# Binding an arginine-rich face of a YiiD domain

The starting design is a 90-residue minibinder that lays a helix, a loop and several strands against the YiiD C-terminal domain-containing protein of *Stutzerimonas urumqiensis*. All structures and binding effects here are computed, and none is measured.

Target: MTAELDFLQQTLHQDIPLTRAMGLTVTEWDGRRLCLELPLEPNINHQLSMFGGSLYSGAVLAGWGWLTLRLGAAELDDCHVVIQHAEVSYPRPADGTARALCEGPSDEQWSRFEQTLRRRGRARLALRTWVLNPANEEAVRFDGHFVVQRDDA

Starting binder: SGWKERVVILYVKTSDKKRVEKAADKILSEAEKKSEVFIIFNVVIESVSEDIVKVEIYYWDNEESKKRVKEVVERLKKEFDEVVVEEVSN

This is the structural model for those sequences.
Amino acid sequence: MTAELDFLQQTLHQDIPLTRAMGLTVTEWDGRRLCLELPLEPNINHQLSMFGGSLYSGAVLAGWGWLTLRLGAAELDDCHVVIQHAEVSYPRPADGTARALCEGPSDEQWSRFEQTLRRRGRARLALRTWVLNPANEEAVRFDGHFVVQRDDA
Amino acid sequence: SGWKERVVILYVKTSDKKRVEKAADKILSEAEKKSEVFIIFNVVIESVSEDIVKVEIYYWDNEESKKRVKEVVERLKKEFDEVVVEEVSN
């Protein structure tokens, strides 16, 4: 599906201009699983592996992007999404193109989140994301706690 | 210990779901505003019988959220005549 990929790609580059400098691209979305890619070259450190800040950005933006697409599908696209708390580890280095992934919460967790957001105009959601190196090893393990608020319109 | 999700469940003896919704949403919003750190509660409210409304309040297991949930529960118990509280744990 290319329309949602193009939308998110444009949204990231327009609203978060740093993602253009990072070369971040949206490569997969099937309604549940989101994949972003980060090339090594613009994100390289002096040890010739991927800069940890870029790895973190991939991880958090996989969660942010996942939420952006799901909120759009639920006709809740008048929301502001922010990260409140994250737990992150870097088990392995990334020595090439990295893939940041998010598969979303359980249906039950989504239902509680959506009902709350519609009634109260604000809600919270925990999302797990990963960043994989070219060998499919975890360069990042990420647990993000996001807050979503409807805009004051 | 991370930011694990917890729930508290209240059974309110009333047929008036809308009144429960209005009170819970107001009390939860006030508790969120009082907090020294930013917190948000997810909440599910449903009629489970003709005269019982169930309120499920979901919170992350941190000290501020636990403190505020206790305050919310006490305020809801004052707002309604008959409330049974069930705290669900591991």
């Amino acid at each position: 599906m290319t329309a949602e990929l193009d939308f998110l790609q444009q949204t990231l580059h327009q609203d978060i201009p740093l993602t253009r400098a990072m070369g971040l691209t949206v490569t997969e979305w099937d309604g549940r699983r989101l994949c972003l890619e980060l090339p090594l070259e613009p994100n390289i450190n002096h040890q010739l592996s991927m800069f940890g800040g870029s790895l973190y950005s991939g991880a958090v933006l996989a969660g942010w992007g996942w939420l952006t697409l799901r909120l759009g599908a639920a006709e809740l696209d008048d929301c502001h999404v922010v990260i409140q708390h994250a737990e992150v580890s870097y088990p392995r280095p990334a020595d090439g193109t990295a893939r940041a992934l998010c598969e979303g919460p359980s249906d039950e967790q989504w239902s509680r989140f959506e009902q709350t957001l519609r009634r109260r105009g604000r809600a919270r959601l925990a999302l797990r994301t990963w960043v994989l190196n070219p060998a499919n090893e975890e360069a990042v393990r990420f647990d993000g706690h996001f807050v979503v608020q409807r805009d004051d319109a | 210990s991370g930011w694990k999700e917890r729930v508290v469940i209240l059974y309110v003896k009333t047929s008036d779901k809308k009144r429960v919704e209005k009170a819970a949403d107001k009390i939860l919003s006030e508790a969120e505003k009082k907090s020294e750190v930013f917190i948000i509660f997810n909440v599910v409210i449903e009629s489970v019988s003709e005269d019982i409304v169930k309120v499920e309040i979901y919170y992350w297991d941190n000290e501020e959220s636990k403190k505020r949930v206790k305050e919310v529960v006490e305020r809801l118990k004052k707002e309604f005549d008959e409330v049974v509280v069930e705290e669900v744990s591991n």

The target presents a helix bearing Arg112, Thr116, Arg119 and Arg120, beside strands bearing Gln84, Arg122, Arg124 and Val147. The binder's first helix faces Arg119, Arg120 and Arg122, its loop crosses the target's strands, and its own strands meet Arg112 and Arg124. Below, residues numbered 84 or higher are the target's, and the rest are the binder's.

## The strands and the central loop

What happens to binding when glutamate 5 goes to glutamine and valine 44 to phenylalanine? Glu5 forms salt bridges with the target's Arg112 and Arg124, and Val44 rests against Arg112. Binding is predicted to go down. Phe44 also reaches Gln115, but Gln5 keeps only a hydrogen bond to Arg124, so the lost charge may outweigh the added packing.

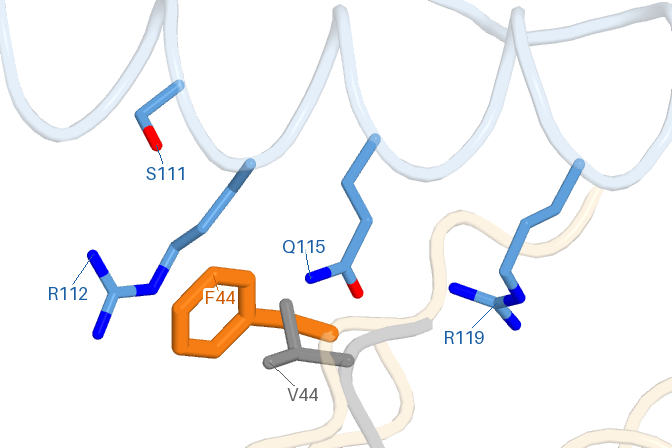
Valine 44 to phenylalanine near Arg112 and Gln115, with the old side chain gray, the new one orange and target residues blue. Only one of the repeated predictions is pictured each time, with dashes for its possible hydrogen bonds; a bond that most other predictions lack is treated as absent in the text.

What does changing phenylalanine 38 to tyrosine and phenylalanine 41 to glutamate do to the interaction? Their backbones hydrogen-bond to Gln84 and Arg120 respectively, and Phe38 lies against Val147. In the model, the interaction holds. Both new residues lean on Arg124, and Glu41 pairs backbones with it, while Glu5 loses its bridge there. Gains and losses may cancel.

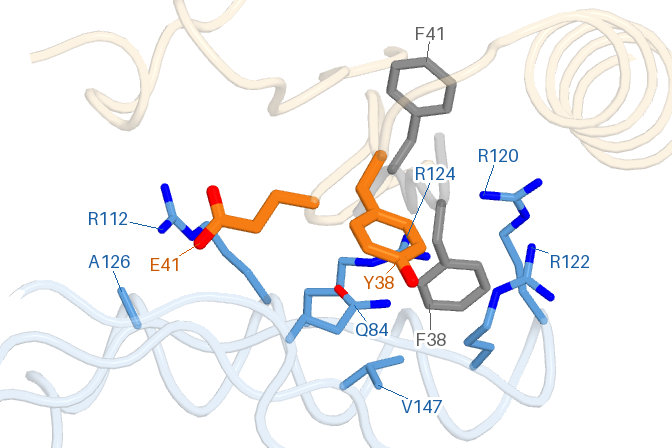
Phenylalanine 38 to tyrosine and phenylalanine 41 to glutamate, with Gln84, Arg120, Arg124 and Val147.

Would a mutant with isoleucine 40 to glutamine and asparagine 42 to leucine be predicted to bind better or worse than the best design so far? Ile40 covers Arg122, Ala123, Arg124 and Val147, while Asn42 touches Thr116 and hydrogen-bonds to Arg124's backbone. Neither: computed binding is about the same. Gln40 adds hydrogen bonds to Arg122 and Leu42 adds packing, apparently trading polar and nonpolar roles.

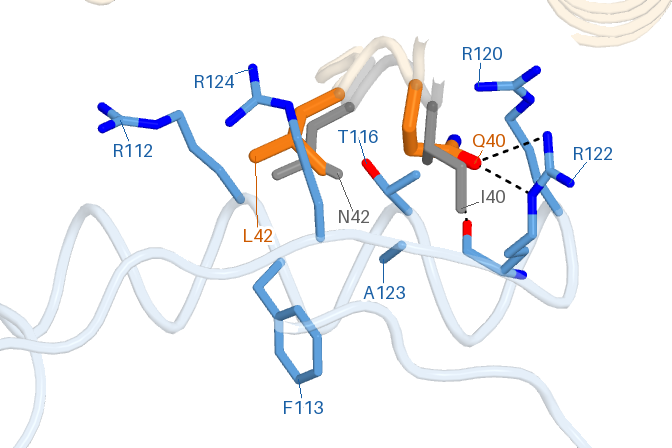
Isoleucine 40 to glutamine and asparagine 42 to leucine, with Thr116, Arg122, Ala123 and Arg124.

How does binding respond to glutamate 32 to isoleucine, isoleucine 39 to methionine and isoleucine 40 to valine? Glu32 bridges Arg120 and Arg122, Ile39 grazes Gln84, and Ile40 sits at the center. Predicted binding falls sharply, and the model finds no reliable placement. Removing a charge while shrinking a central side chain may be too much.

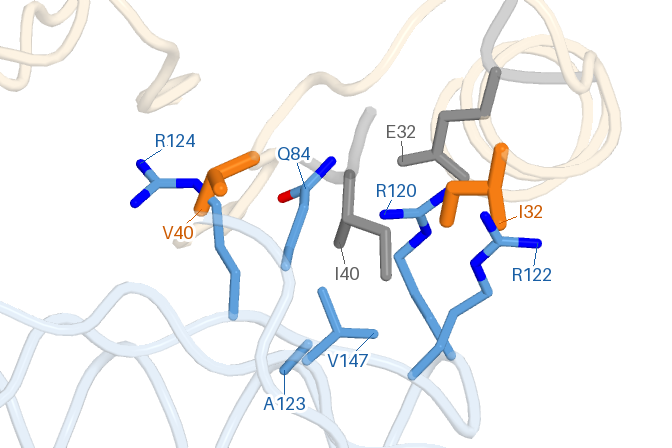
Isoleucine 40 to valine and glutamate 32 to isoleucine, laid onto the earlier pose near Arg120, Arg122 and Arg124.

What do glutamate 5 to alanine and tyrosine 59 to phenylalanine do? Glu5 pairs with Arg112 and Arg124, and Tyr59 only brushes Arg124. They loosen the modelled interaction. Ala5 makes no lasting contact and Phe59 stays marginal, which points again to the missing acid.

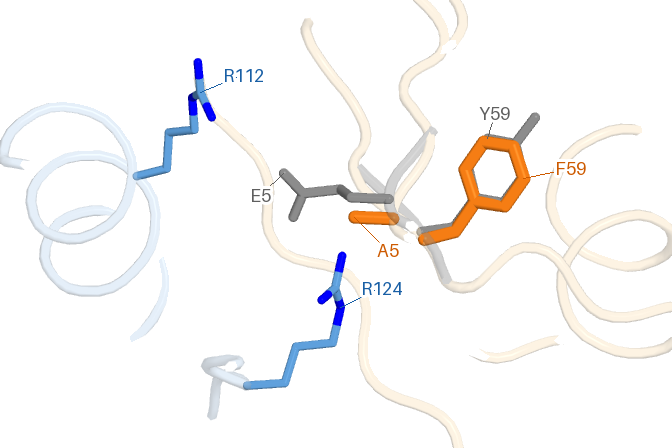
Glutamate 5 to alanine and tyrosine 59 to phenylalanine, with Arg112 and Arg124.

Is a mutant with glutamate 32 to arginine, isoleucine 40 to histidine and asparagine 42 to glutamine better or worse? The original residues hold the stretch from Thr116 to Arg124. It is predicted to be far worse, with no dependable pose. The target's arginines would plausibly repel Arg32, though the other swaps may contribute.

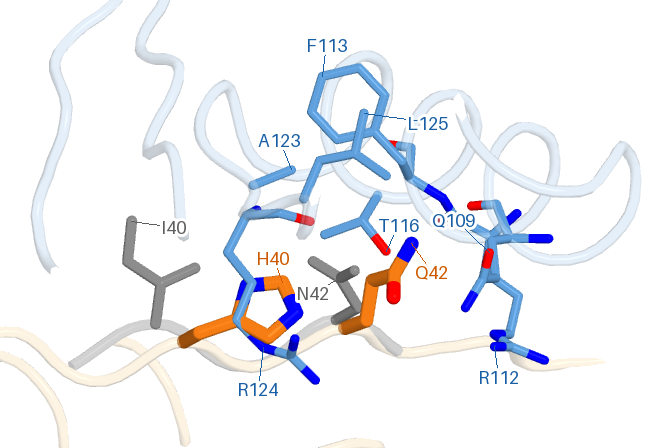
Isoleucine 40 to histidine and asparagine 42 to glutamine, laid onto the earlier pose near Thr116, Ala123 and Arg124.

## The first helix and its surroundings

What happens with lysine 33 to glutamate and glutamate 36 to proline? Neither original residue steadily touches the target. Binding is expected to go up, and this mutant becomes the best design so far. Glu33 just grazes Arg122 and Pro36 stays clear, so contacts explain little. Losing a positive charge near arginines, or stiffening the loop, could help.

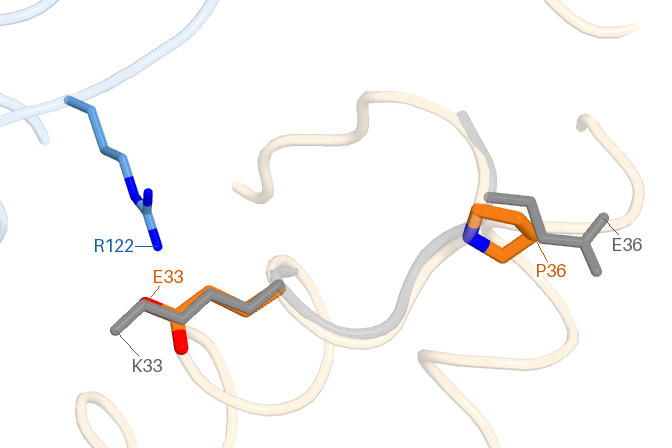
Lysine 33 to glutamate and glutamate 36 to proline, with Arg122.

From there, what do aspartate 25 to tyrosine and glutamate 33 to leucine do? Asp25 now bridges Arg119 and Arg120, and Glu33 lies at the fringe of Arg122. The predicted interaction loosens. Tyr25 still packs against the same arginines and Glu21 picks up a bridge to Arg119, but Leu33 makes no steady contact. Packing seems a poor substitute for the acids.

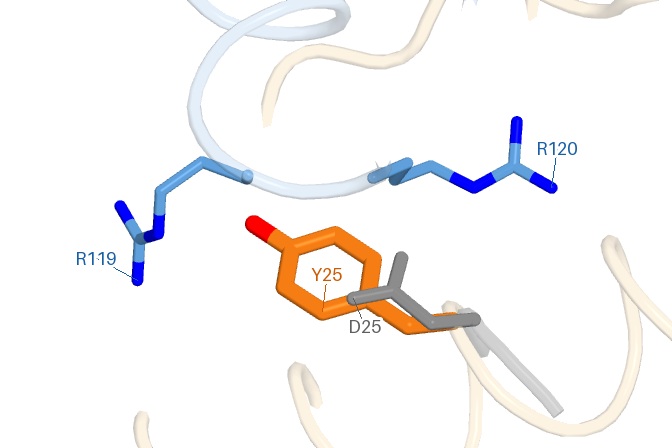
Aspartate 25 to tyrosine, with Arg119 and Arg120.

Would isoleucine 9 to valine, serine 29 to aspartate and valine 43 to alanine be expected to make a better or worse binder? Ile9 is off the interface, Ser29 hydrogen-bonds to Arg120, and Val43 binds Thr116 and Arg119 through its backbone. Better, by prediction, and all three are kept. Asp29 forms a salt bridge to Arg120 as Asp25 gives one up, Leu28 settles against that arginine, and Ala43 preserves the backbone bonds. The new acid is a plausible cause, but is not tested alone.

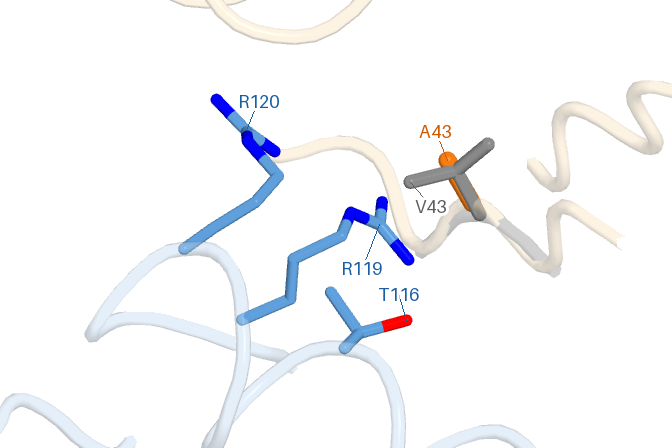
Valine 43 to alanine, with Thr116, Arg119 and Arg120.

What happens when leucine 28 goes to aspartate and glutamate 32 to tyrosine? Leu28 rests on Arg120, and Glu32 bridges Arg120 and Arg122. Computed binding goes down. Asp28 takes over those bridges and Tyr32 lies against Arg122, but Phe38 loses Val147 and its backbone bond to Gln84. The position of the acid seems to matter.

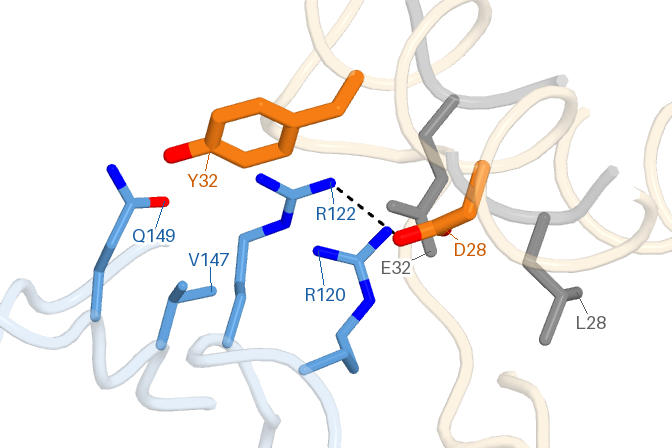
Glutamate 32 to tyrosine and leucine 28 to aspartate, with Arg120, Arg122 and Val147.

What do glutamate 5 to glutamine and glutamate 21 to lysine do together? Glu5 holds Arg112 and Arg124, and Glu21 lies against Arg119. They greatly loosen the predicted interaction, leaving no trustworthy pose. Both swaps make the binder more positive, which probably suits this surface badly.

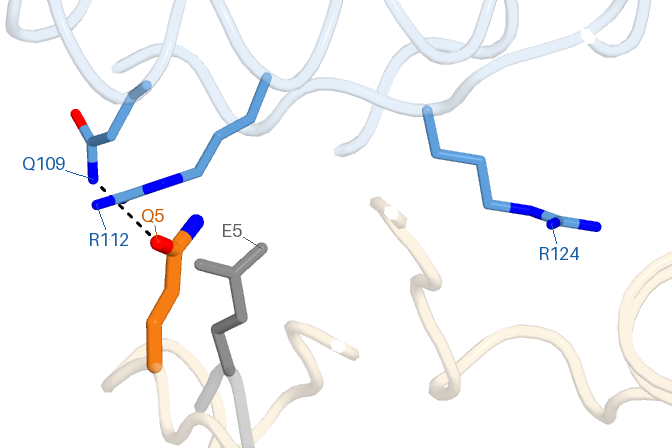
Glutamate 5 to glutamine, laid onto the earlier pose near Arg112 and Arg124.

Does the binder fare better or worse with glutamate 32 to serine, phenylalanine 38 to leucine and isoleucine 39 to alanine? Glu32 bridges Arg120 and Arg122, Phe38 touches Gln84 and Val147, and Ile39 skims Gln84. Worse, in the model. Ser32 and Leu38 hardly reach the target and Ala39 has no steady contact, suggesting that these smaller side chains fall short.

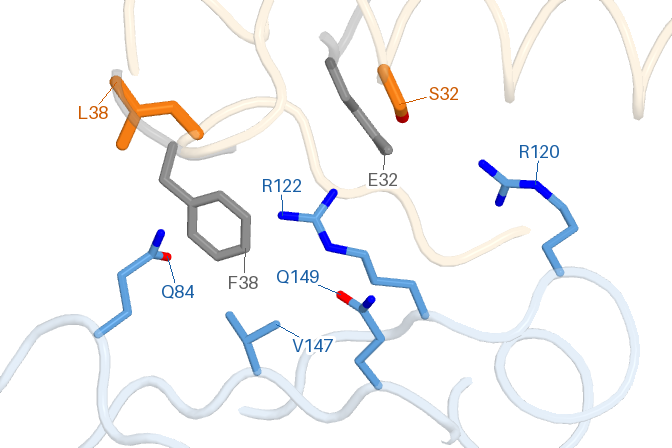
Phenylalanine 38 to leucine and glutamate 32 to serine, with Gln84, Arg120, Arg122 and Val147.

## The third strand, with the helix and loop

What happens with glutamate 32 to phenylalanine, phenylalanine 41 to aspartate and tyrosine 58 to glutamate? Besides Glu32's bridges and Phe41's backbone bond to Arg120, Tyr58 packs and hydrogen-bonds with Arg112, while its backbone binds Arg124. Predicted binding drops steeply, and the binder shifts. Asp41 bridges Arg124, Glu58 bridges Arg112 and Phe32 packs around Arg120, but Glu5 loses its Arg124 bridge and Trp3 its backbone bond to His145. Added acids apparently cannot make up for the disturbed fit.

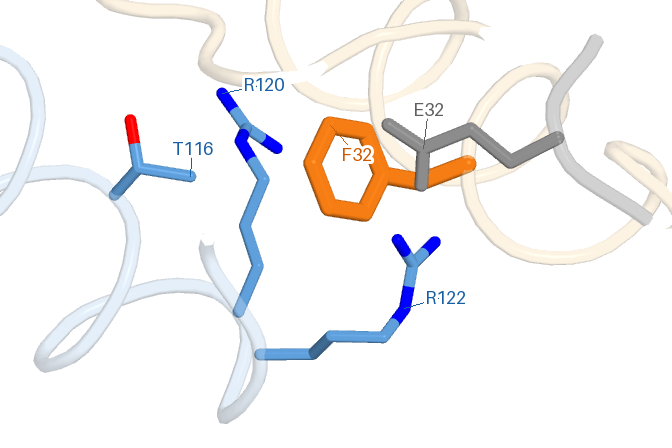
Glutamate 32 to phenylalanine near Thr116, Arg120 and Arg122, with the old binder laid onto the new pose.

What do aspartate 25 to glutamate and tyrosine 59 to leucine do? Asp25 touches Arg120 and bridges Arg119, while Tyr59 brushes Arg124. The modelled interaction loosens greatly. Glu25 keeps the bridge, but it and Leu28 no longer pack on Arg120, and Leu59 stays marginal. The longer acid may fit poorly, or Leu59 may unsettle the binder's fold.

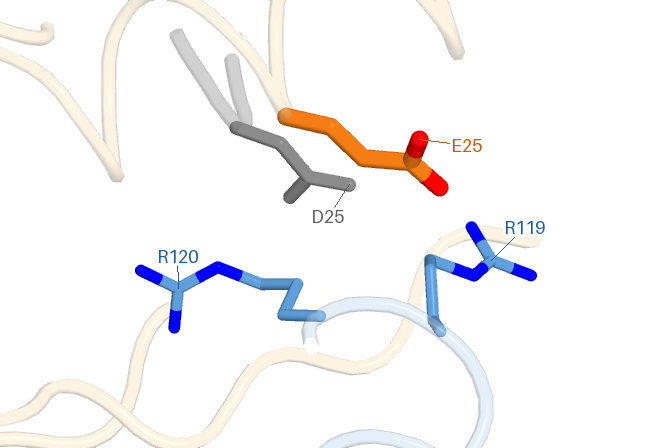
Aspartate 25 to glutamate, with Arg119 and Arg120.

Would a mutant with alanine 43 to threonine and tyrosine 58 to serine be expected to bind better or worse? Ala43's backbone holds Thr116 and Arg119, and Tyr58 engages Arg112 and Arg124. Predicted binding is about the same, so neither swap is kept. Thr43 adds a hydrogen bond to Arg119, Ser58 adds one to Arg124, and Glu56 bridges Arg112, perhaps compensating for the lost ring.

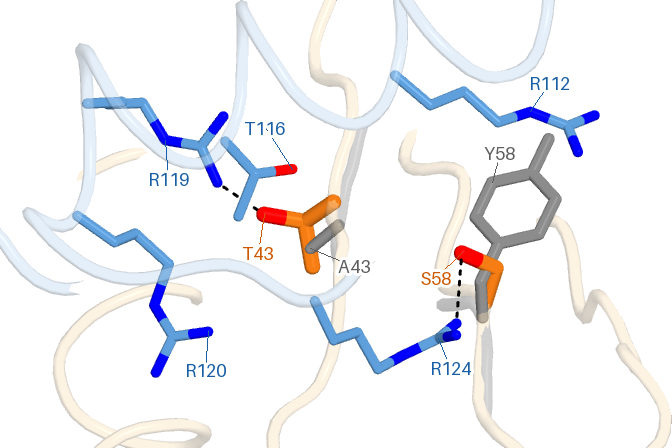
Alanine 43 to threonine and tyrosine 58 to serine, with Arg112, Thr116, Arg119 and Arg124.

What happens with alanine 23 to valine and phenylalanine 38 to tyrosine? Ala23 has no steady target contact, and Phe38 meets Gln84 and Val147. Binding is predicted to go up, giving a new best design so far. Val23 stays off the target, while Tyr38 keeps Val147 and the backbone bond to Gln84. The contacts do not explain the gain, and Tyr38 brought none when paired with Glu41.

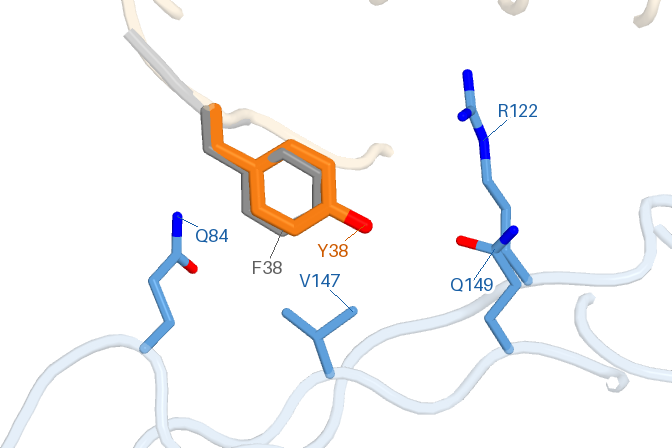
Phenylalanine 38 to tyrosine, with Gln84, Arg122, Val147 and Gln149.

What do glutamate 21 to aspartate and tyrosine 58 to phenylalanine do? Glu21 rests on Arg119, and Tyr58 hydrogen-bonds to Arg112. They loosen the computed interaction markedly. The shorter Asp21 loses its contact, and Phe58 still packs but lacks the hydroxyl for that bond. Either loss could matter, although the Ser58 mutant managed without the Arg112 bond while gaining others.

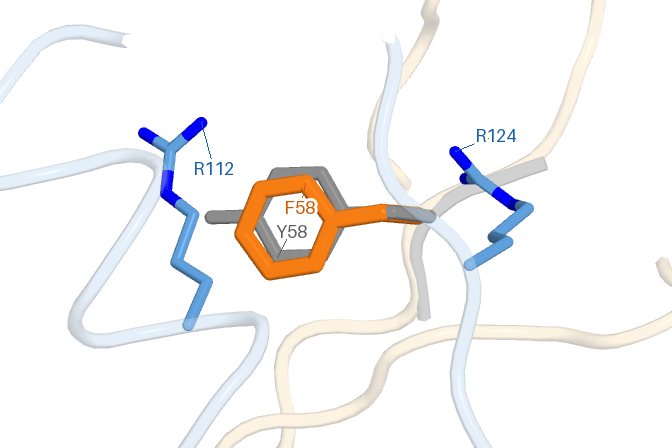
Tyrosine 58 to phenylalanine, with Arg112 and Arg124.

## What this target asks of a binder

The best design overall carries Val9, Val23, Asp29, Glu33, Pro36, Tyr38 and Ala43. It is predicted to bind far better than the start, with a confidently modelled interface.

Final binder: SGWKERVVVLYVKTSDKKRVEKVADKILDEAEEKSPVYIIFNAVIESVSEDIVKVEIYYWDNEESKKRVKEVVERLKKEFDEVVVEEVSN

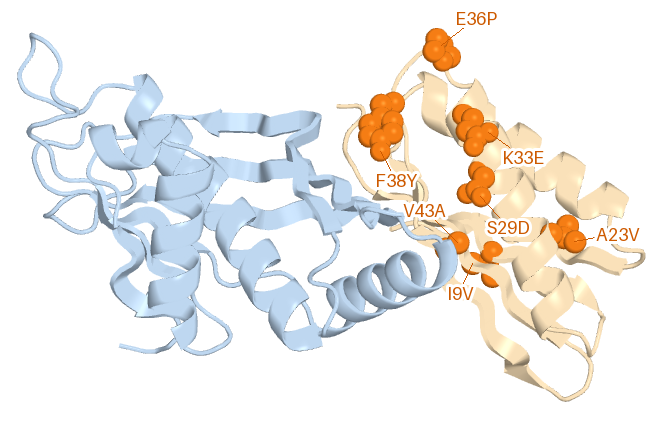
The final complex, with the target pale blue, the binder pale orange and side chains that differ from the start as orange spheres.

The predictions favor well-placed acids facing the target's arginines: Glu5 for Arg112 and Arg124, Asp25 for Arg119, Asp29 for Arg120, and Glu32 for Arg120 and Arg122. Every mutant that replaces Glu5, Glu21, Asp25 or Glu32 fares worse, though always alongside other swaps.

Around those charges, the models favor an aromatic ring at 38 against Val147, and Ile40 across Arg122 to Arg124, where glutamine is tolerated alongside Leu42. Position 58 does best with a hydroxyl-bearing side chain, tyrosine or, alongside Thr43, serine. Positions 41 and 43 work through their backbones, and the unvaried Trp3 and Trp60 cover His145.

The predictions argue against adding positive charge on this face, trading the key acids for neutral side chains, or assuming that aspartate and glutamate are interchangeable.